# Mutating a nanobody against a *Halorussus marinus* DUF7344 protein

The surface this nanobody covers is largely helical and rich in charged side chains, with a few nonpolar ones among them. It belongs to a DUF7344 domain-containing protein from *Halorussus marinus*. All structures and effects described here are model predictions, and none has been checked by experiment.

Target sequence: MADNGRGRDEDTFDPETPLDLAERLASDETRSRLDATLNALAHRRRRDALYCLAERDPETVSGLARELAARQMGVSVDEVSSEGADRIETDLYHVHLPKLSEAGIVEYDDRTGAISYSWPPETVETLLDVCRTIELDD

Starting nanobody: EVQLQASGGGLVQPGGSLRLSCAASGITLSDYYVSWYRQAPGKQREVVATIYPDDFTLYQDSVEGRFTISRDMAKNTVYLQMNSLKPEDTAVYFCNAEDLDDDYDDYWGQGTQVTVSS

A model of the two together, with the target as the first chain:
């Protein structure tokens, strides 16, 4: 296949530009939450948690903590020490999840331990994809 | 101004030992998550060991039992004692200080080279 896009000029297909993308994302709600979104994504540990939620879809905070611990220790989830996982879980509950939830990025229930990342705002998905490209696609 | 000074690297034979130091100014390291990272040529930077403010420690599996991270509060310094060194431990080692409660307060030291070869 020599070129992508020969019939492309005849189609109404037009690649997105950065300005077009910004216009699609701009809304009163998106603008009013921009600072909260940027602040929530400004921490490496919060970005790692979101990558894990997107890729592994753990259903509980405890499961998320074990996945993060496994990544840090370089072991499988089955090999993670309970002490390491518990420490990461504590940090998630006390610092990271409240900030992600305030920004509307995740929902979690501290009584049941359930966590959801099923419907993040499109702005969040877009920014996180850029962050992933920069820091994970080596 | 915050500065982290990593030192103690060098050339050592397999089975040898080195102690890395990360001395800080401008912050109190005992209030931070302090980690040692390493990066070998052509490899991704990886975390090796972390010490938490409450002295809990977590190690990458490949170094557990051989490396010990510790802190001296009087000197505002975190150490990495590296024993039983292997050629695969050859890398530039970096220290990092991270404040859990701050949204973007992450400090890096300059690297110190560790080379393990016969």
């Amino acid at each position: 296949m020599a070129d992508n896009g020969r019939g492309r000029d005849e189609d109404t297909f037009d690649p997105e530009t950065p300005l077009d993308l910004a216009e699609r994302l701009a809304s009163d709600e998106t603008r009013s939450r921009l600072d909260a979104t940027l602040n929530a994504l400004a921490h490496r540990r919060r970005r790692d948690a979101l990558y894990c939620l997107a890729e592994r879809d753990p259903e509980t905070v405890s499961g998320l903590a074990r996945e993060l611990a496994a990544r840090q220790m370089g072991v499988s989830v089955d090999e993670v020490s309970s002490e390491g996982a518990d420490r990461i879980e504590t940090d998630l509950y006390h610092v990271h999840l409240p900030k992600l939830s305030e920004a509307g990025i995740v929902e979690y229930d501290d009584r049941t331990g359930a966590i959801s990342y099923s419907w993040p705002p499109e702005t969040v998905e877009t920014l996180l994809d850029v962050c992933r490209t920069i820091e994970l696609d080596d | 101004e915050v500065q982290l000074q990593a030192s103690g690297g060098g050339l050592v034979q397999p089975g040898g030992s080195l102690r890395l130091s990360c001395a800080a100014s401008g912050i109190t390291l005992s209030d931070y998550y302090v980690s040692w990272y390493r990066q070998a040529p052509g490899k991704q930077r990886e975390v090796v060991a972390t010490i938490y403010p409450d002295d809990f420690t977590l190690y990458q599996d490949s170094v557990e039992g051989r490396f010990t991270i510790s802190r001296d509060m009087a000197k505002n310094t975190v150490y990495l004692q590296m024993n039983s060194l292997k050629p695969e431990d050859t890398a530039v080692y970096f220290c990092n200080a991270e404040d859990l409660d701050d949204d973007y307060d992450d400090y890096w030291g300059q690297g110190t080279q560790v080379t393990v070869s016969s």

Residues are numbered sequentially along each chain, without an antibody numbering scheme. Each design is built on the best design so far and compared with it.

## L100E

What happens when binder L100, a CDR3 residue lying against target D91, V95 and H96, becomes glutamate?

The mutation is predicted to be harmful and is dropped. E100 only grazes target V95. Glutamate probably covers this patch less well than leucine, and it brings a negative charge toward the acidic D91.

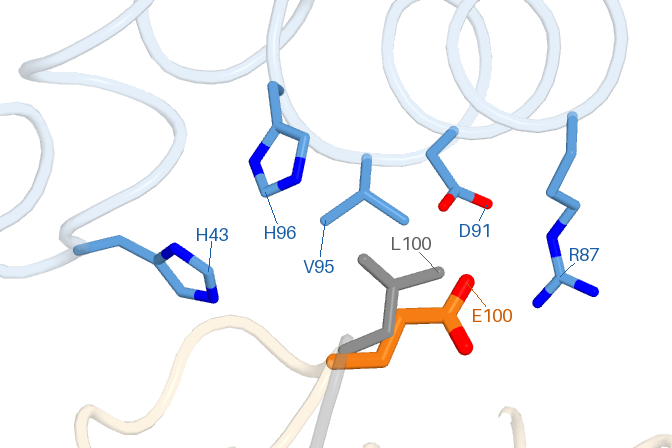
L100E near target H43, R87, D91, V95 and H96, with the old side chain gray, the new one orange and target residues blue. Each close-up shows one of several predicted models, with close polar atoms joined by dashes; the text goes by what most predictions agree on, which may be fewer bonds.

## L58V and Y59S

Binder L58 in CDR2 rests on target Q72 and M73, while its neighbor Y59 just brushes M73. How does the design fare with valine and serine here?

It underperforms in silico, so the starting design stays. The nanobody adopts a different pose, with V58 skimming target T90 and S59 making no lasting contact. The shorter side chains may no longer hold CDR2 in place, though their effects cannot be separated.

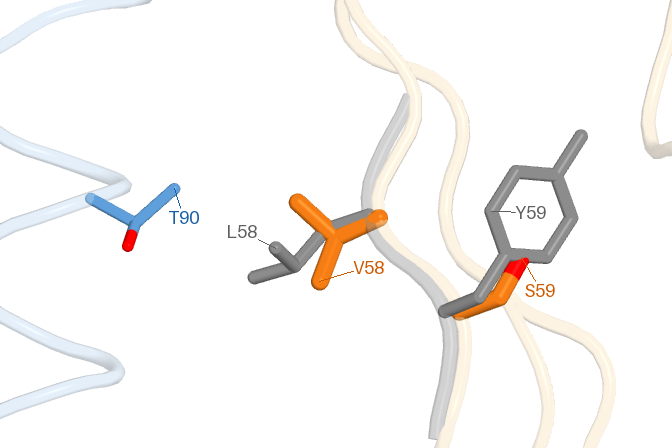
L58V and Y59S near target T90, with the old binder laid onto the new pose.

## D99T and D101G

In CDR3, binder D99 lightly touches target H43, and D101 lightly touches target V95. What follows from replacing them with threonine and glycine?

The predicted effect is positive, and both mutations are carried forward. The new residues make the same faint contacts, while binder Y104 takes over from E98 in packing against target H43. Removing charge from a very acidic loop, or adding glycine's flexibility, may help it settle.

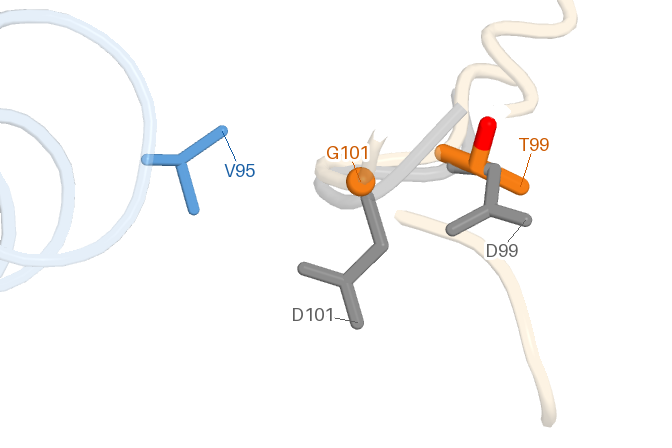
D99T and D101G, shown with target V95.

## D106Q

Binder D106 in CDR3 forms a salt bridge with target R44. What is the effect of a neutral glutamine?

D106Q is predicted to be harmful and is not kept. Q106 has no stable contact, and target R44 also loses its hydrogen bonds to binder Y37 and N96 and its salt bridge to binder E98. The aspartate seems to hold the arginine where these other partners can reach it.

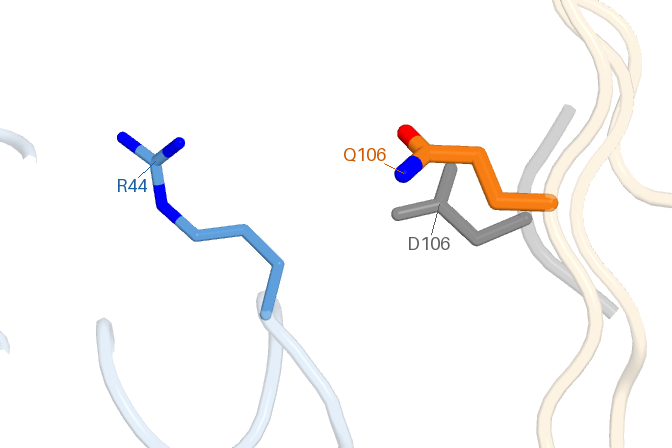
D106Q beside target R44.

## Y33I and D105E

Binder Y33 in CDR1 hydrogen-bonds to target D91, whereas D105 in CDR3 has no regular partner on the target. How do isoleucine and glutamate compare?

This design outperforms in silico and becomes the best design so far. I33 gives up the hydrogen bond and just grazes target R45, and E105 remains out of contact. Binder L100 gains a backbone hydrogen bond to target H43 and stops packing on target H96. A small adjustment of CDR3 may explain the gain, but neither mutation can be credited alone.

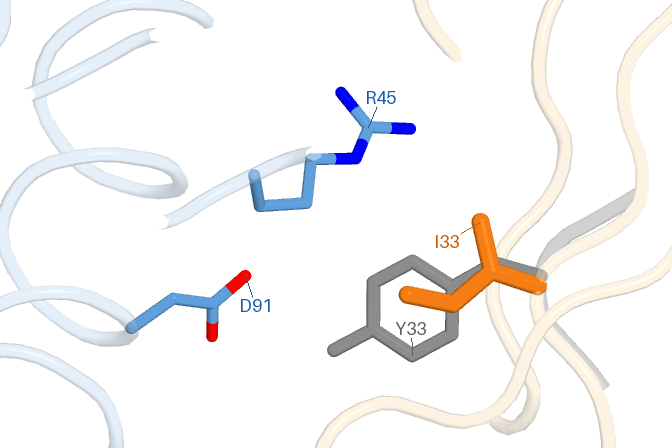
Y33I with target R45 and D91.

## F56R

The ring of binder F56 in CDR2 lies against target E83 and R87. What does arginine do in its place?

The predicted effect is strongly negative, and F56 stays. No reliable pose emerges, so there are no new contacts to read. Arginine could in principle pair with E83, but it would also put a positive charge beside R87 and remove a nonpolar face that likely suits both side chains' carbon stems.

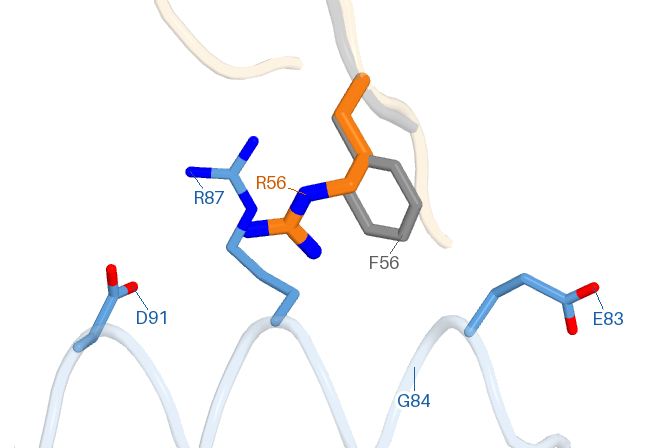
F56R laid onto the earlier design's pose, near target E83, G84, R87 and D91.

## L100V and Y104L

Binder L100 packs against target D91 and V95, with its backbone bonded to target H43, which binder Y104 also leans on. What if these CDR3 residues become valine and leucine?

The pair is predicted to be very harmful and is discarded. V100 makes only a glancing contact with V95, and L104 sits against target A42 instead of H43. Both replacements are hydrophobic, so the loss may come from valine's shorter reach, the missing aromatic ring, or both.

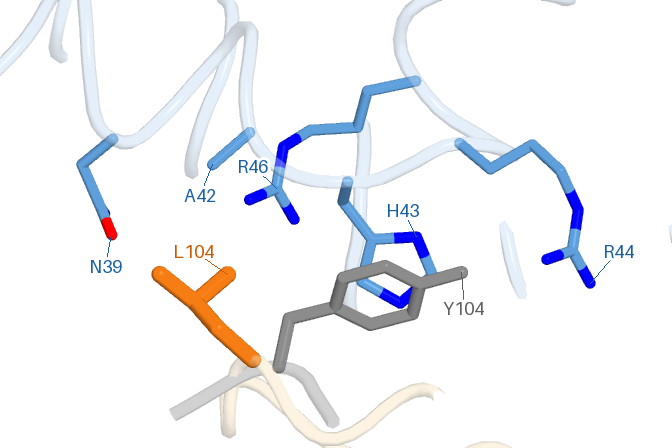
Y104L among target N39, A42, H43, R44 and R46.

## Y52F and Y104F

Binder Y52 in CDR2 rests on target R87, and Y104 on target H43. What comes of removing the hydroxyl from each?

The design underperforms by a wide margin in silico, and both tyrosines stay. F52 still meets R87, and F104 meets target A42 and H43. However, binder L100 loses its backbone bond to H43 and its packing on target D91. At least one hydroxyl may help position the loops, although the rings' own contacts do not explain so large a drop.

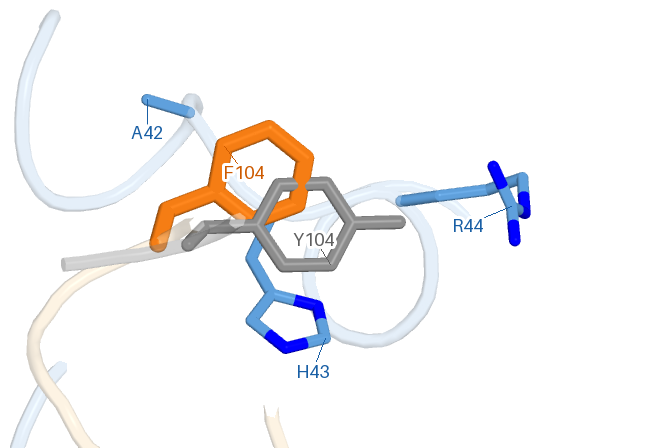
Y104F with target A42, H43 and R44.

## F56H

How does histidine, another flat ring, serve where binder F56 covers target E83 and R87?

F56H is predicted to be strongly harmful and is set aside. As with arginine, the nanobody cannot be placed with confidence. Histidine is smaller and more polar than phenylalanine, so the two results suggest that this site favors a broad nonpolar surface.

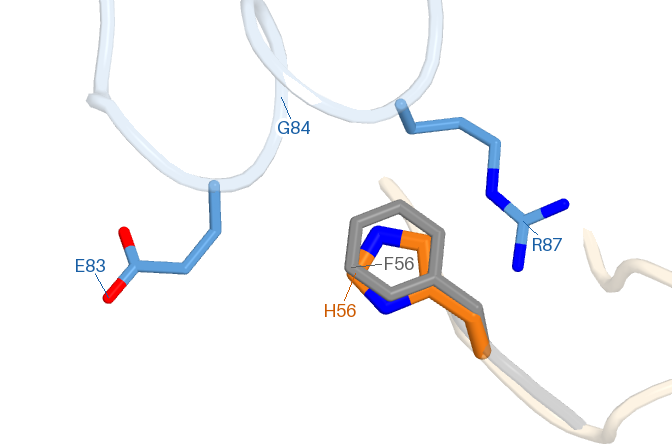
F56H laid onto the earlier design's pose, near target E83, G84 and R87.

## Y52N and F56H

Binder Y52 and F56 both contact target R87, and F56 also reaches target E83. What happens with asparagine and histidine together?

The predicted effect is large and negative, so neither is kept. The pose is again uncertain. F56H already does this alone, so the design says little about Y52N except that it offers no rescue.

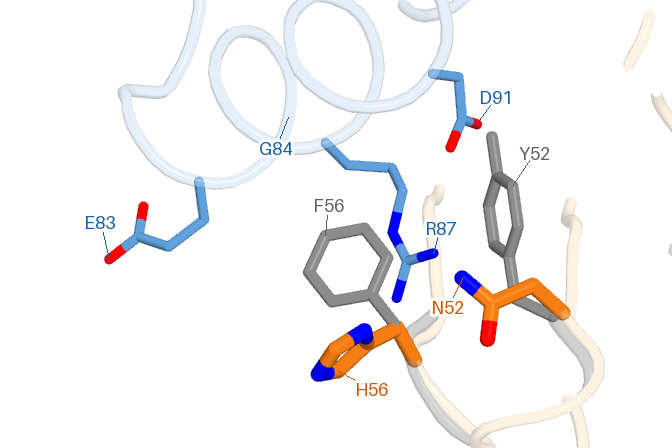
Y52N and F56H laid onto the earlier design's pose, near target E83, G84, R87 and D91.

## L100D and D106Q

Binder L100 contacts target H43, D91 and V95, and binder D106 pairs with target R44. What results from aspartate at 100 and glutamine at 106?

This design falls far short in silico and is dropped. D100 sits close to the like-charged target D91. Q106 hardly reaches R44, which also loses its hydrogen bond to binder N96. Binder Q44, in the framework, gains a hydrogen bond to target D138, but charge repulsion and the missing salt bridge probably outweigh it.

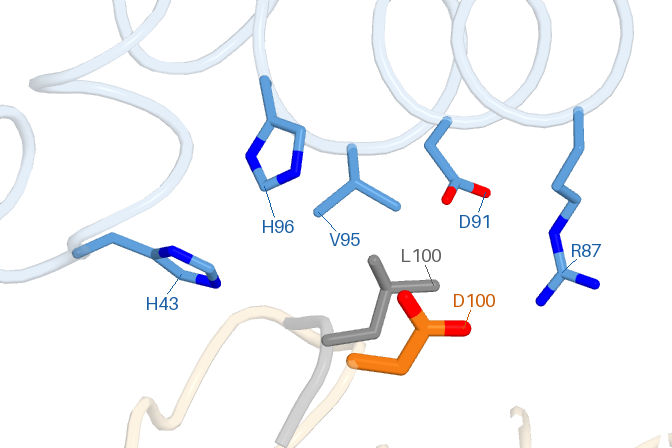
L100D among target H43, R87, D91, V95 and H96.

## Y59A and T99K

Binder Y59 brushes target M73, and the backbone of binder T99 now hydrogen-bonds to target H43. How do alanine and lysine fare?

They are predicted to be harmful together, and the best design so far stands. A59 still brushes M73, but the new lysine has no steady contact. Binder L100 also loses its bond to H43, and binder L58 leaves target Q72.

Binder D103 replaces D102 as the partner of target K99 and also pairs with target R46, while binder Q44 meets target L136. These gains apparently do not make up for the losses, and the lysine may be unwelcome beside such a basic patch.

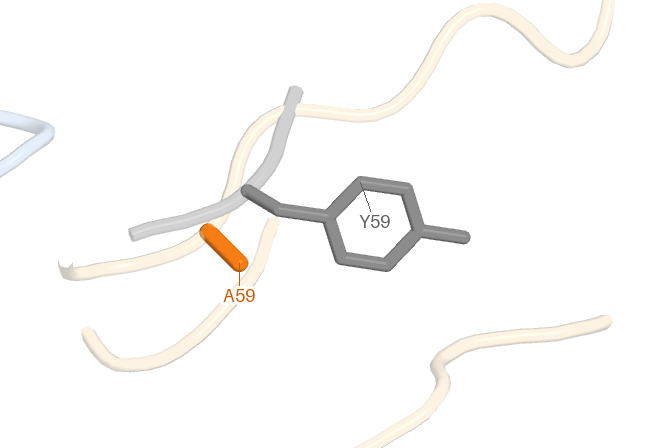
Y59A, with no target residue close enough to be drawn.

## L58G and Y59L

Binder L58 now lies against target Q72, M73 and G84, with Y59 at the edge of M73. What do glycine and leucine make of this stretch?

The predicted effect is sharply negative, and both mutations are dropped. No dependable pose is found. Glycine removes the packing side chain and loosens the backbone, a plausible cause, though position 59 changes too, as it does alongside L58V.

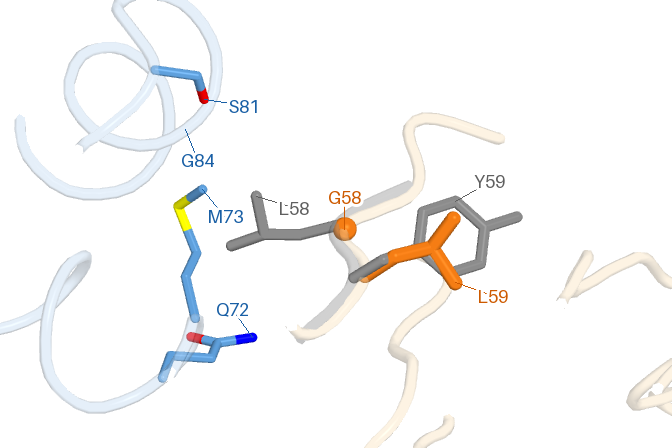
L58G and Y59L laid onto the earlier design's pose, near target Q72, M73, S81 and G84.

## P53T

Binder P53 in CDR2 makes no consistent contact with the target. What does threonine change?

P53T is predicted to be helpful and joins the best design so far. T53 also stays clear of the target, so contacts do not explain the gain. Releasing proline's backbone constraint might let the neighboring binder Y52 and D54 sit more comfortably against target R87.

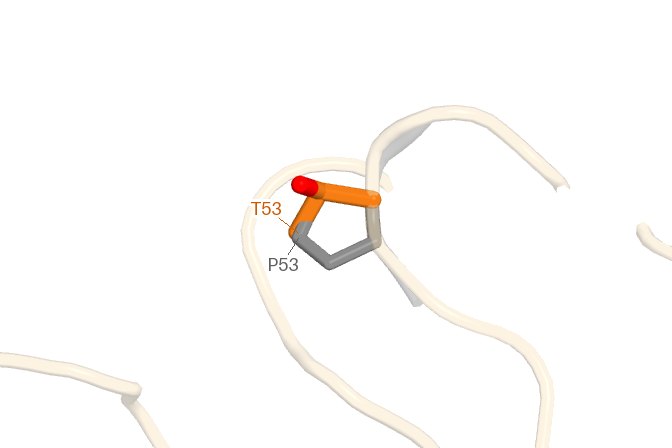
P53T, with no target residue near enough to be shown.

## Y52I and G101P

Binder Y52 packs against target R87, and G101 lightly touches target H43 and V95. What is the outcome with isoleucine and proline?

The design underperforms badly in silico and is not kept. The nanobody moves to another pose, where I52 grazes target L38 and P101 lies on target T126. Losing the ring beside R87, stiffening CDR3, or both could disfavor the earlier arrangement.

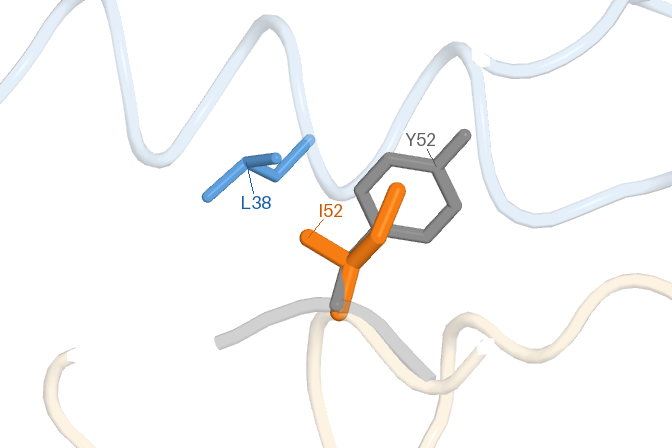
Y52I near target L38, with the old binder laid onto the new pose.

## D54Y and Y104F

Binder D54 in CDR2 forms a salt bridge with target R87, and binder Y104 rests on target H43 and R44. How do tyrosine and phenylalanine perform here?

The combination is predicted to be very harmful and is discarded, with no trustworthy pose to inspect. D54Y removes a charge partner for R87, but Y104F also appears in an earlier poor design, so either could be responsible.

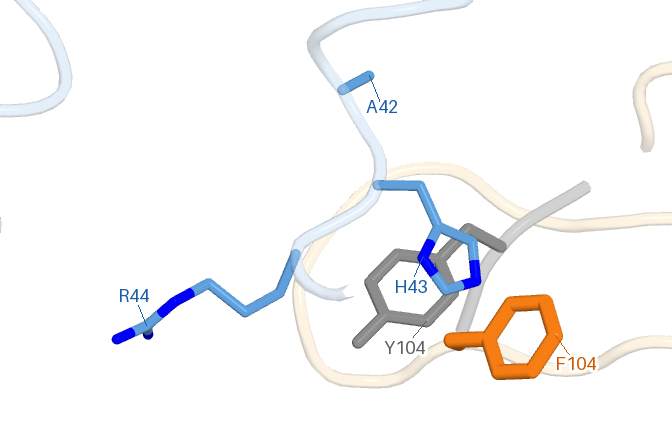
Y104F with target A42, H43 and R44.

## What this target wants from a binder

The best design overall carries Y33I, P53T, D99T, D101G and D105E. It far outperforms the starting nanobody in silico, and its modelled interface is moderately confident.

Final nanobody: EVQLQASGGGLVQPGGSLRLSCAASGITLSDYIVSWYRQAPGKQREVVATIYTDDFTLYQDSVEGRFTISRDMAKNTVYLQMNSLKPEDTAVYFCNAETLGDDYEDYWGQGTQVTVSS

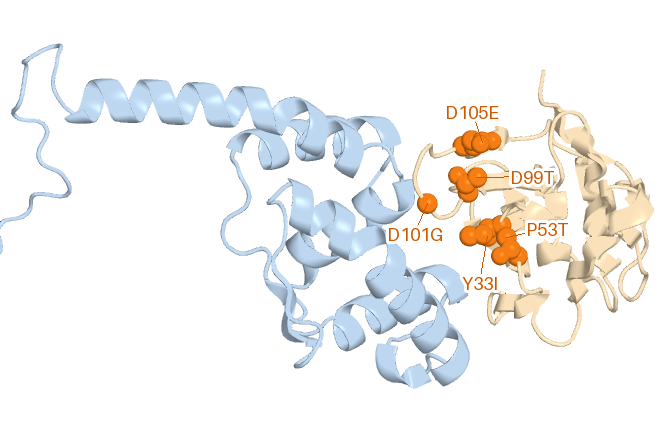
The final complex, with the target pale blue, the binder pale orange and the side chains that differ from the start as orange spheres.

The predictions favor acidic partners for the target's basic residues. Binder D106 pairs with target R44, supported by binder Y37, N96 and E98, the last of which also reaches target R45. Binder D54 pairs with target R87, and binder D102 with target K99. Of these, only D106 is mutated alone, and removing its charge is unfavorable.

They also favor substantial nonpolar or aromatic side chains at the packing sites. The clearest cases are binder F56 against target E83 and R87, and binder L100 against target D91 and V95. Paired mutations suggest keeping binder Y52 on target R87, L58 on target Q72 and M73, and Y104 on target H43 and R44. The CDR3 backbone bonds to target H43 also appear worth preserving.

The changes to avoid, by these predictions, are an acid at binder position 100, arginine or histidine at 56 and, less certainly, smaller side chains at 52, 58, 100 or 104. The predicted gains come from peripheral or noncontacting positions, with the main packing residues and charge partners left in place.